# Substitutions in a minibinder against a cold shock domain-containing protein

The target was a cold shock domain-containing protein.

Target sequence: MKGTVKFFNEMKGFGFIAAEDGKEYFVHQSDLEEGLRLSEDDTVVFDVEEGDRGPKATNVKKDDSAE

Starting minibinder: SNQEELEERLLFEIFDELRRLIEVLNQARGENRKLVKSAVREFMKKVSSAPGEKYKKIKKELRKKTAEYRARVKKQNQ

Predicted starting complex, target first:
Amino acid sequence: MKGTVKFFNEMKGFGFIAAEDGKEYFVHQSDLEEGLRLSEDDTVVFDVEEGDRGPKATNVKKDDSAE
Amino acid sequence: SNQEELEERLLFEIFDELRRLIEVLNQARGENRKLVKSAVREFMKKVSSAPGEKYKKIKKELRKKTAEYRARVKKQNQ
């Protein structure tokens, strides 16, 4: 799934992504591809994890197909 | 230290509650969606800037708001 980083705090390692499905997903730094640094407005690809705690993004990678 | 361990635990509990508020946002429509989106942004900023000693209060506020918005959204979707 593709989306745009709307917020990310490196000190505390969390943020959220506005996705192409019109939904938003929580992201934690432990779910980023190793070595990835996120900034506001970065385009990413990720998997969705559902569960008791609500939706989050996993396996987050930068989308290199940027226009 | 025990204080650092407590603060780390509280921060992860805050993250869990933020995920629950985002779930409410994803179910919200119209005016309720605007309200919940604003709340998500406000809590993200508050958590980002807060020292660890504020985490208990922030978690309590976040749980209260999540419950309020969940009830609003549930009522709207009926």
């Amino acid at each position: 799934m593709k989306g745009t980083v709307k917020f990310f705090n490196e000190m505390k390692g969390f943020g959220f992504i506005a996705a192409e499905d019109g939904k938003e997903y929580f992201v934690h730094q432990s779910d980023l591809e190793e070595g990835l640094r996120l900034s506001e407005d970065d385009t990413v690809v990720f998997d969705v994890e559902e569960g008791d705690r609500g939706p989050k993004a996993t396996n987050v990678k930068k989308d290199d197909s940027a226009e | 230290s025990n204080q650092e361990e407590l603060e780390e635990r509280l921060l992860f509990e805050i993250f869990d509650e933020l995920r629950r508020l985002i779930e409410v946002l994803n179910q919200a429509r119209g005016e309720n969606r605007k309200l919940v989106k604003s709340a998500v942004r406000e809590f993200m900023k508050k958590v980002s800037s807060a020292p660890g000693e504020k985490y208990k209060k922030i978690k309590k506020e976040l749980r209260k708001k999540t419950a309020e918005y969940r009830a609003r959204v549930k009522k709207q979707n009926q």

All structures and binding outcomes here were computed, not measured.

## R19S+Y55R

R19S+Y55R was predicted to be severely damaging relative to the starting design, which remained the reference. On the binder's first helix, R19 had lain against target F26, R53, G54 and K56; on its third, Y55 had hydrogen-bonded to target K12. The mutant had no reliable bound structure, leaving the cause unclear.

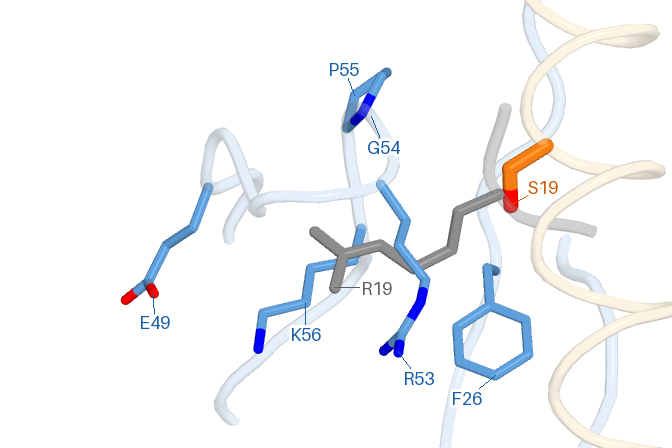
R19S near target F26, R53, G54 and K56, with the old side chain gray, the new one orange and target residues blue. In every panel, a dashed line is a polar contact in that particular model; only those that persist from model to model count as bonds in the text.

## R41Y+S49A

This second-helix pair was predicted to be tolerated, with no real gain, and was not kept. Tyrosine reached target F16, where R41 had made no lasting contact, while alanine, like serine, only grazed target K12.

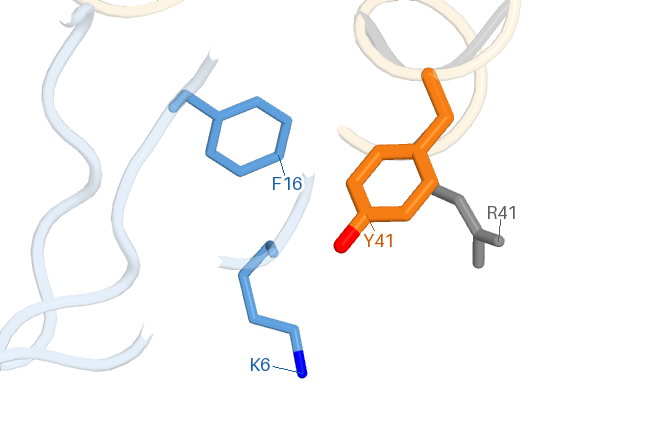
R41Y beside target K6 and F16.

## F12L+E23N

Predicted binding was essentially unchanged by F12L+E23N, so the reference stood. Leucine gave up F12's contact with target H28, suggesting that it was dispensable. Asparagine rested on target G54 and P55, as glutamate had.

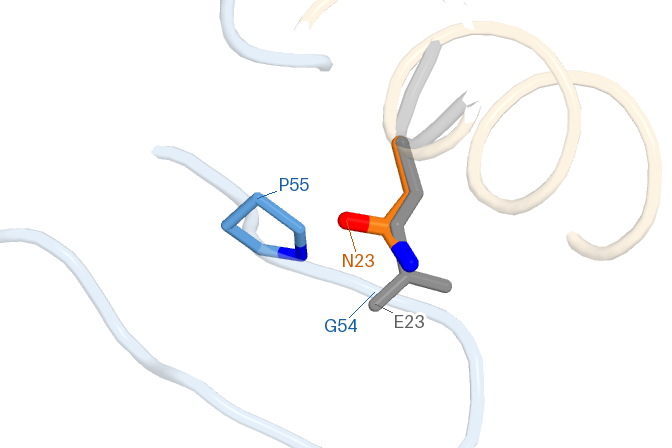
E23N with target G54 and P55.

## F15M+R19Q

F15M+R19Q was predicted to be damaging and was dropped. In the first helix, methionine still met target F14, F26 and H28, though a flexible chain may fit these rings less well than phenylalanine. Glutamine kept target F26 and R53 but lost K56 and the hydrogen bond to the G54 backbone.

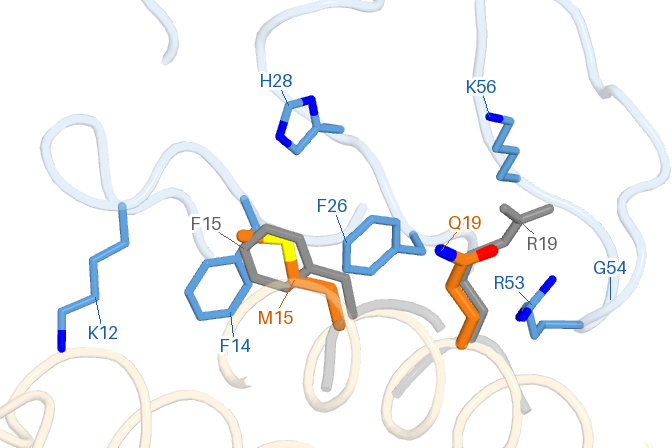
F15M+R19Q among target F14, F26, H28 and R53.

## R19Q+E23G

R19Q+E23G was predicted to be advantageous and became the reference. Glutamine removed a positive charge beside target R53 and K56, this time keeping the G54 hydrogen bond and adding contact with P55. Glycine only brushed target P55, and binder R20 gained a backbone hydrogen bond with target R53. Less repulsion and less bulk may together have let the helix settle.

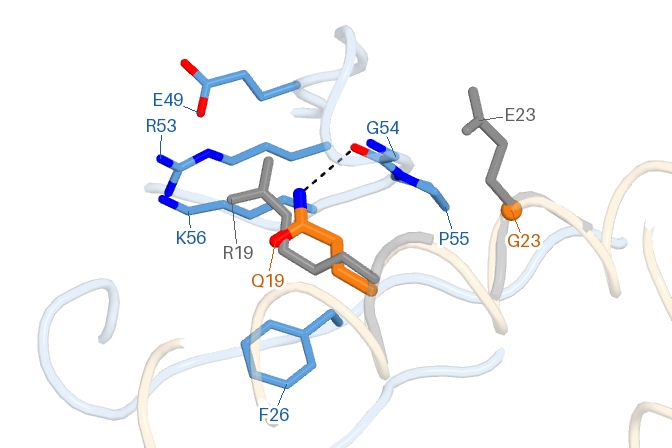
R19Q+E23G beside target F26, R53, G54, P55 and K56.

## F15V+L25E

Heavily damaging in the prediction, F15V+L25E was discarded. The shorter valine touched target F14 and F26 but no longer H28. On the same helix, L25 had leaned on target E24; glutamate lost that contact, perhaps through like-charge repulsion.

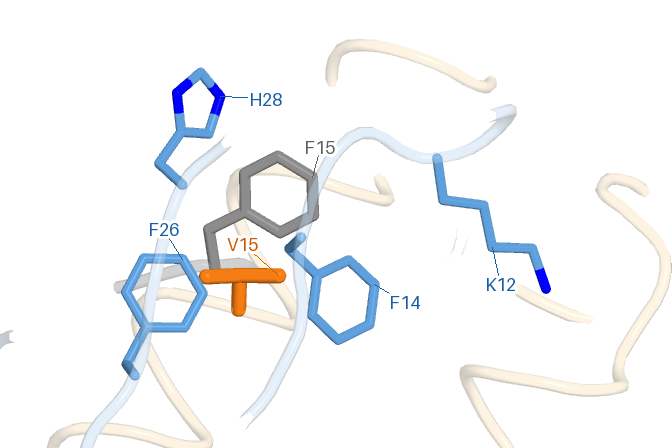
F15V facing target F14, F26 and H28.

## S49A+Y55I

The prediction for S49A+Y55I was damaging, and the reference held. Alanine lost a faint touch on target K12, and isoleucine could not replace tyrosine's hydrogen bond to that residue. Because S49A had appeared in a tolerated mutant, Y55I was the likelier cause.

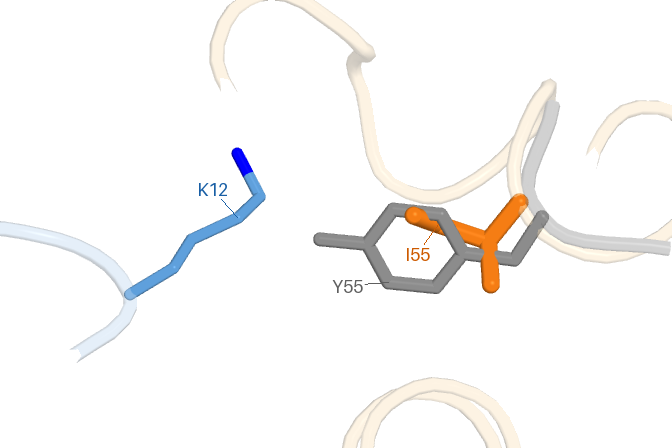
Y55I near target K12.

## Q19M+R41F

Q19M+R41F was predicted to be tolerated but no better, and was not adopted. Methionine kept most of glutamine's packing without the hydrogen bond to target G54. Phenylalanine added target K6 to the F16 contact that R41 made in this reference. Either the bond was dispensable or new contacts offset its loss.

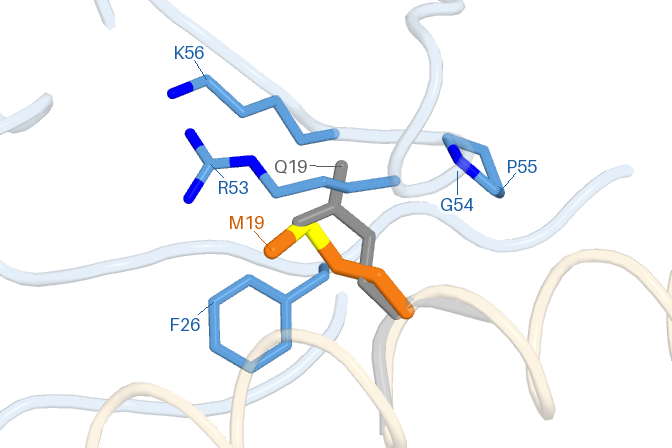
Q19M against target F26, R53, G54 and K56.

## G23F+N26Y

These first-helix substitutions were predicted to be strongly damaging and were set aside. Phenylalanine pressed on target G54 and P55, while tyrosine traded asparagine's hydrogen bond to the target E24 backbone for one to K23. Binder L18 lost target F14 and F26, and binder Q19 lost its G54 bond, as though the bulky rings had displaced the helix.

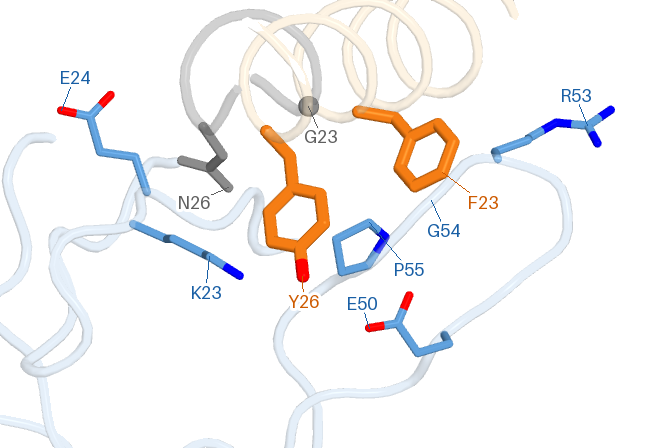
G23F+N26Y near target K23, E24, G54 and P55.

## F15H+M44L

F15H+M44L came out as very damaging to predicted binding and was not retained. Histidine kept phenylalanine's partners and added a hydrogen bond to the target K12 backbone. In the second helix, leucine met target F7, F14 and F16, as methionine had, but binder S48 lost its backbone bond to target K12. A polar ring or a branched chain may have suited this aromatic surface poorly.

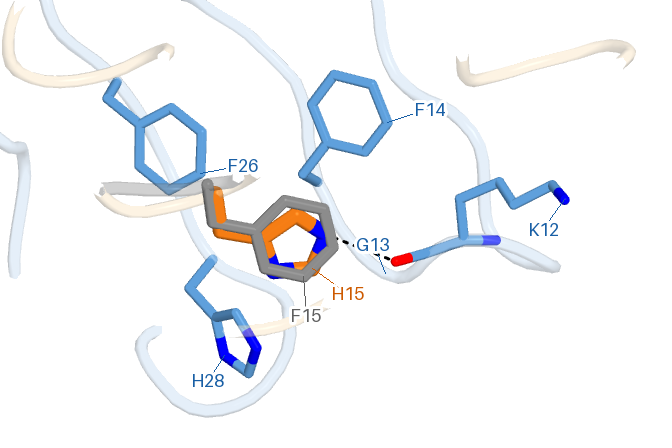
F15H with target K12, F14, F26 and H28.

## L18Y+R41Q

The reference also outlasted L18Y+R41Q, which was predicted to be severely damaging. Binder L18 had nestled against target F14 and F26, and binder R41 against target F16. Tyrosine may have been too large for the first-helix site, but no dependable bound structure emerged to show this.

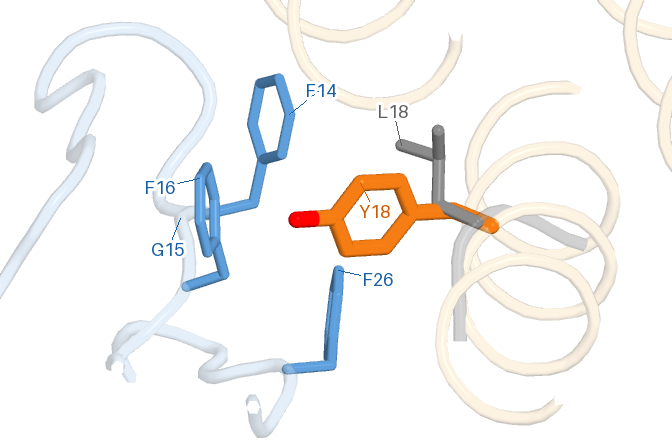
L18Y, laid onto the reference's pose, near target F14, F16 and F26.

## N26Q+S48T

N26Q+S48T was predicted to be highly damaging and went no further. Glutamine preserved the hydrogen bond to the target E24 backbone and reached P55. In the second helix, threonine gained target F7 but lost serine's hydrogen bond to N9. These modest shifts did not explain so large a decline.

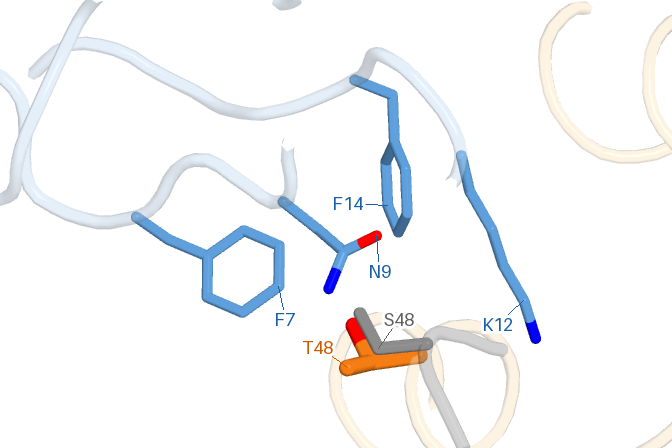
S48T beside target F7, N9, K12 and F14.

## D16P+R33I

Predicted to be damaging, D16P+R33I was left behind. Proline removed the first helix's salt bridge to target R53, and it also tends to distort helices. Isoleucine, in the second helix, lost arginine's hydrogen bond to the target G22 backbone. Either change could have mattered.

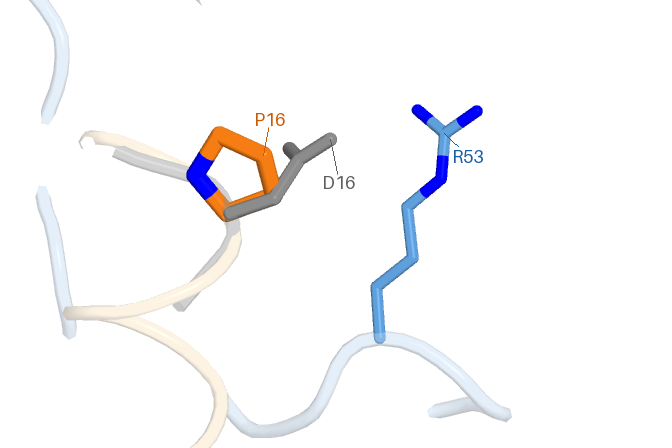
D16P next to target R53.

## N26D+R41V

N26D+R41V was damaging in the prediction and was not kept. Aspartate retained asparagine's contacts with target K23 and E24, but brought a negative charge close to the acidic E24, a possible penalty. Valine scarcely reached target F16, on which arginine had rested.

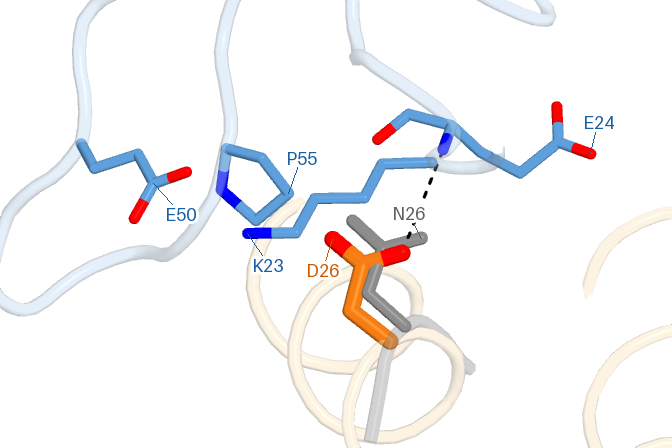
N26D near target K23, E24 and E50.

## G23I+M44H

The reference stayed after G23I+M44H, a mutant predicted to be profoundly damaging. Isoleucine skimmed target R53 and G54, while binder Q19 lost target G54 and P55, again suggesting crowding at binder position 23. Histidine kept methionine's partners, target F7, F14 and F16, but may have been too polar for them.

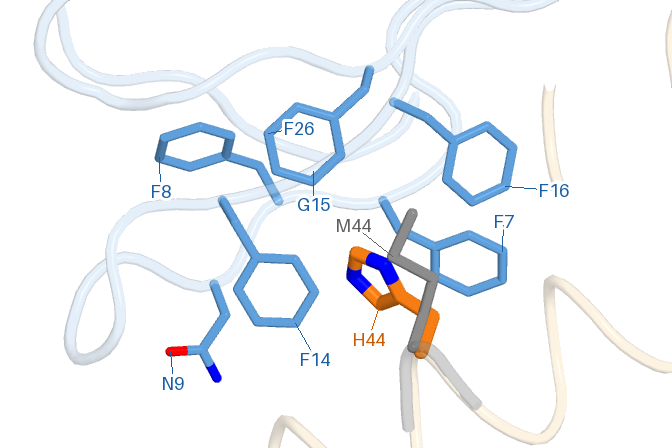
M44H among target F7, F14, F16 and F26.

## F12L+L25F

F12L+L25F was predicted to be tolerated, making no appreciable difference, and was not carried forward. L12 had only a slight hold on target H28, and F25 lay against target E24 as leucine had. Both binder positions seemed open to some hydrophobic exchange.

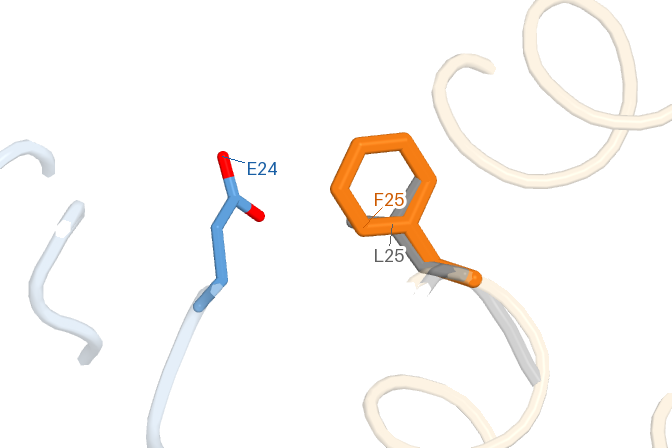
L25F beside target E24.

## F15I+R20W

F15I+R20W was predicted to be sharply damaging and was dropped. Like valine, isoleucine kept target F14 and F26 but missed H28. Tryptophan still touched target R53, though without the backbone hydrogen bond seen with R20. Binder Q19 also lost its bond to target G54.

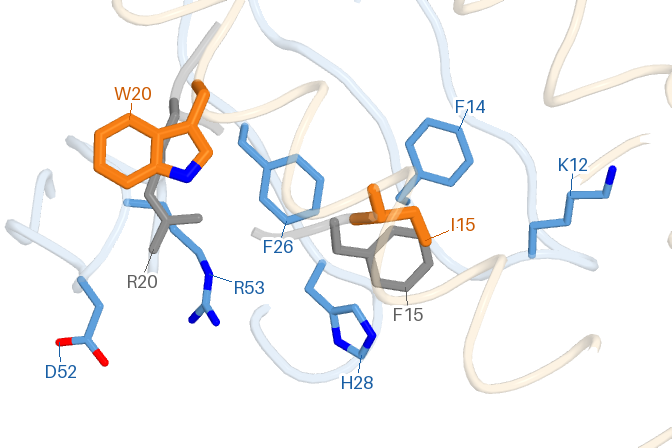
F15I+R20W with target F14, F26, H28 and R53.

## R20W+K45R

For R20W+K45R the prediction was damaging, leaving the reference in place. Tryptophan kept the backbone bond to target R53 this time and added D52, but binder Q19 lost target G54 and P55, so the large ring may have disturbed its neighbor. In the second helix, arginine lost lysine's marginal contact with target F7.

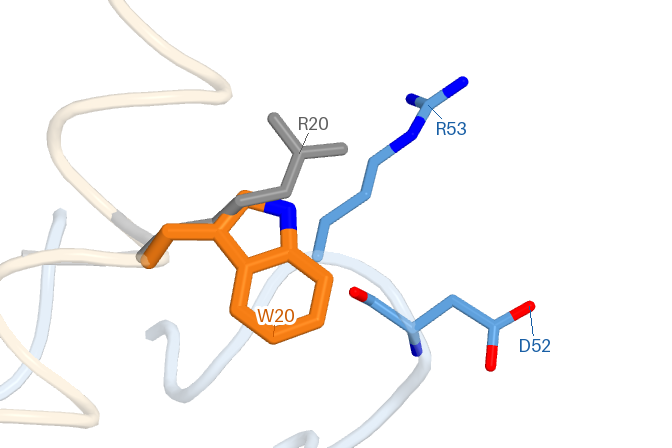
R20W against target D52 and R53.

## M44F+S48A

M44F+S48A was predicted to be advantageous and became the reference. Phenylalanine kept target F7, F14 and F16 and extended to G15 and F26. Alanine gave up serine's hydrogen bond to target N9, but retained the backbone bond to K12 and added F7 and F14. Fuller nonpolar coverage of the aromatic surface probably helped, though neither substitution was tried alone.

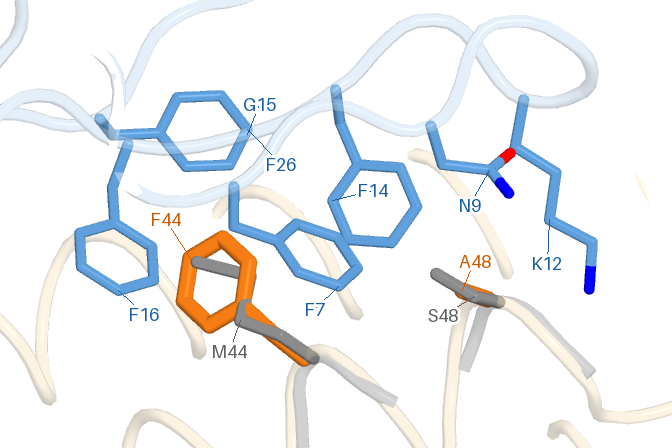
M44F+S48A on target F7, N9, F14, F16 and F26.

## What the target wants from a binder

The best design carried R19Q+E23G+M44F+S48A. It was predicted to bind far better than the starting design, with a confidently modelled interface.

Final sequence: SNQEELEERLLFEIFDELQRLIGVLNQARGENRKLVKSAVREFFKKVASAPGEKYKKIKKELRKKTAEYRARVKKQNQ

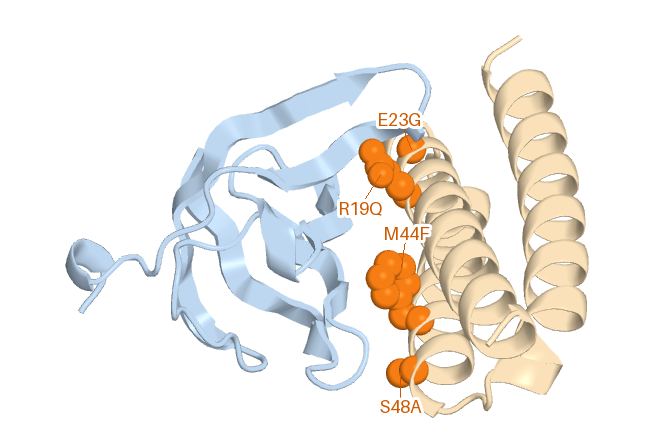
The final complex, with the target pale blue, the binder pale orange and side chains that differ from the start as orange spheres.

Substitutions came in pairs, so individual preferences are inferences. The predictions favor nonpolar coverage of the target's aromatic strands at F7, F14, F16 and F26. On the binder, that means phenylalanine at 15 and 44, leucine at 18, isoleucine at 22 and a small alanine at 48. Every mutant that replaced binder F15 fared worse.

Along target R53 to K56, the predictions favor a salt-bridging aspartate at binder position 16, arginine at 20, and neutral glutamine at 19 paired with glycine at 23. They also favor keeping the outlying hydrogen bonds: binder N26 and R33 to the backbone of target E24 and G22, and binder Y55 to target K12. Binder positions 12, 25, 41 and 49 allowed some variation.

In the binder, the predictions argue against bulky hydrophobic residues at 23, tryptophan at 20, tyrosine at 18, proline at 16, histidine on the aromatic surface, and acidic side chains beside target E24.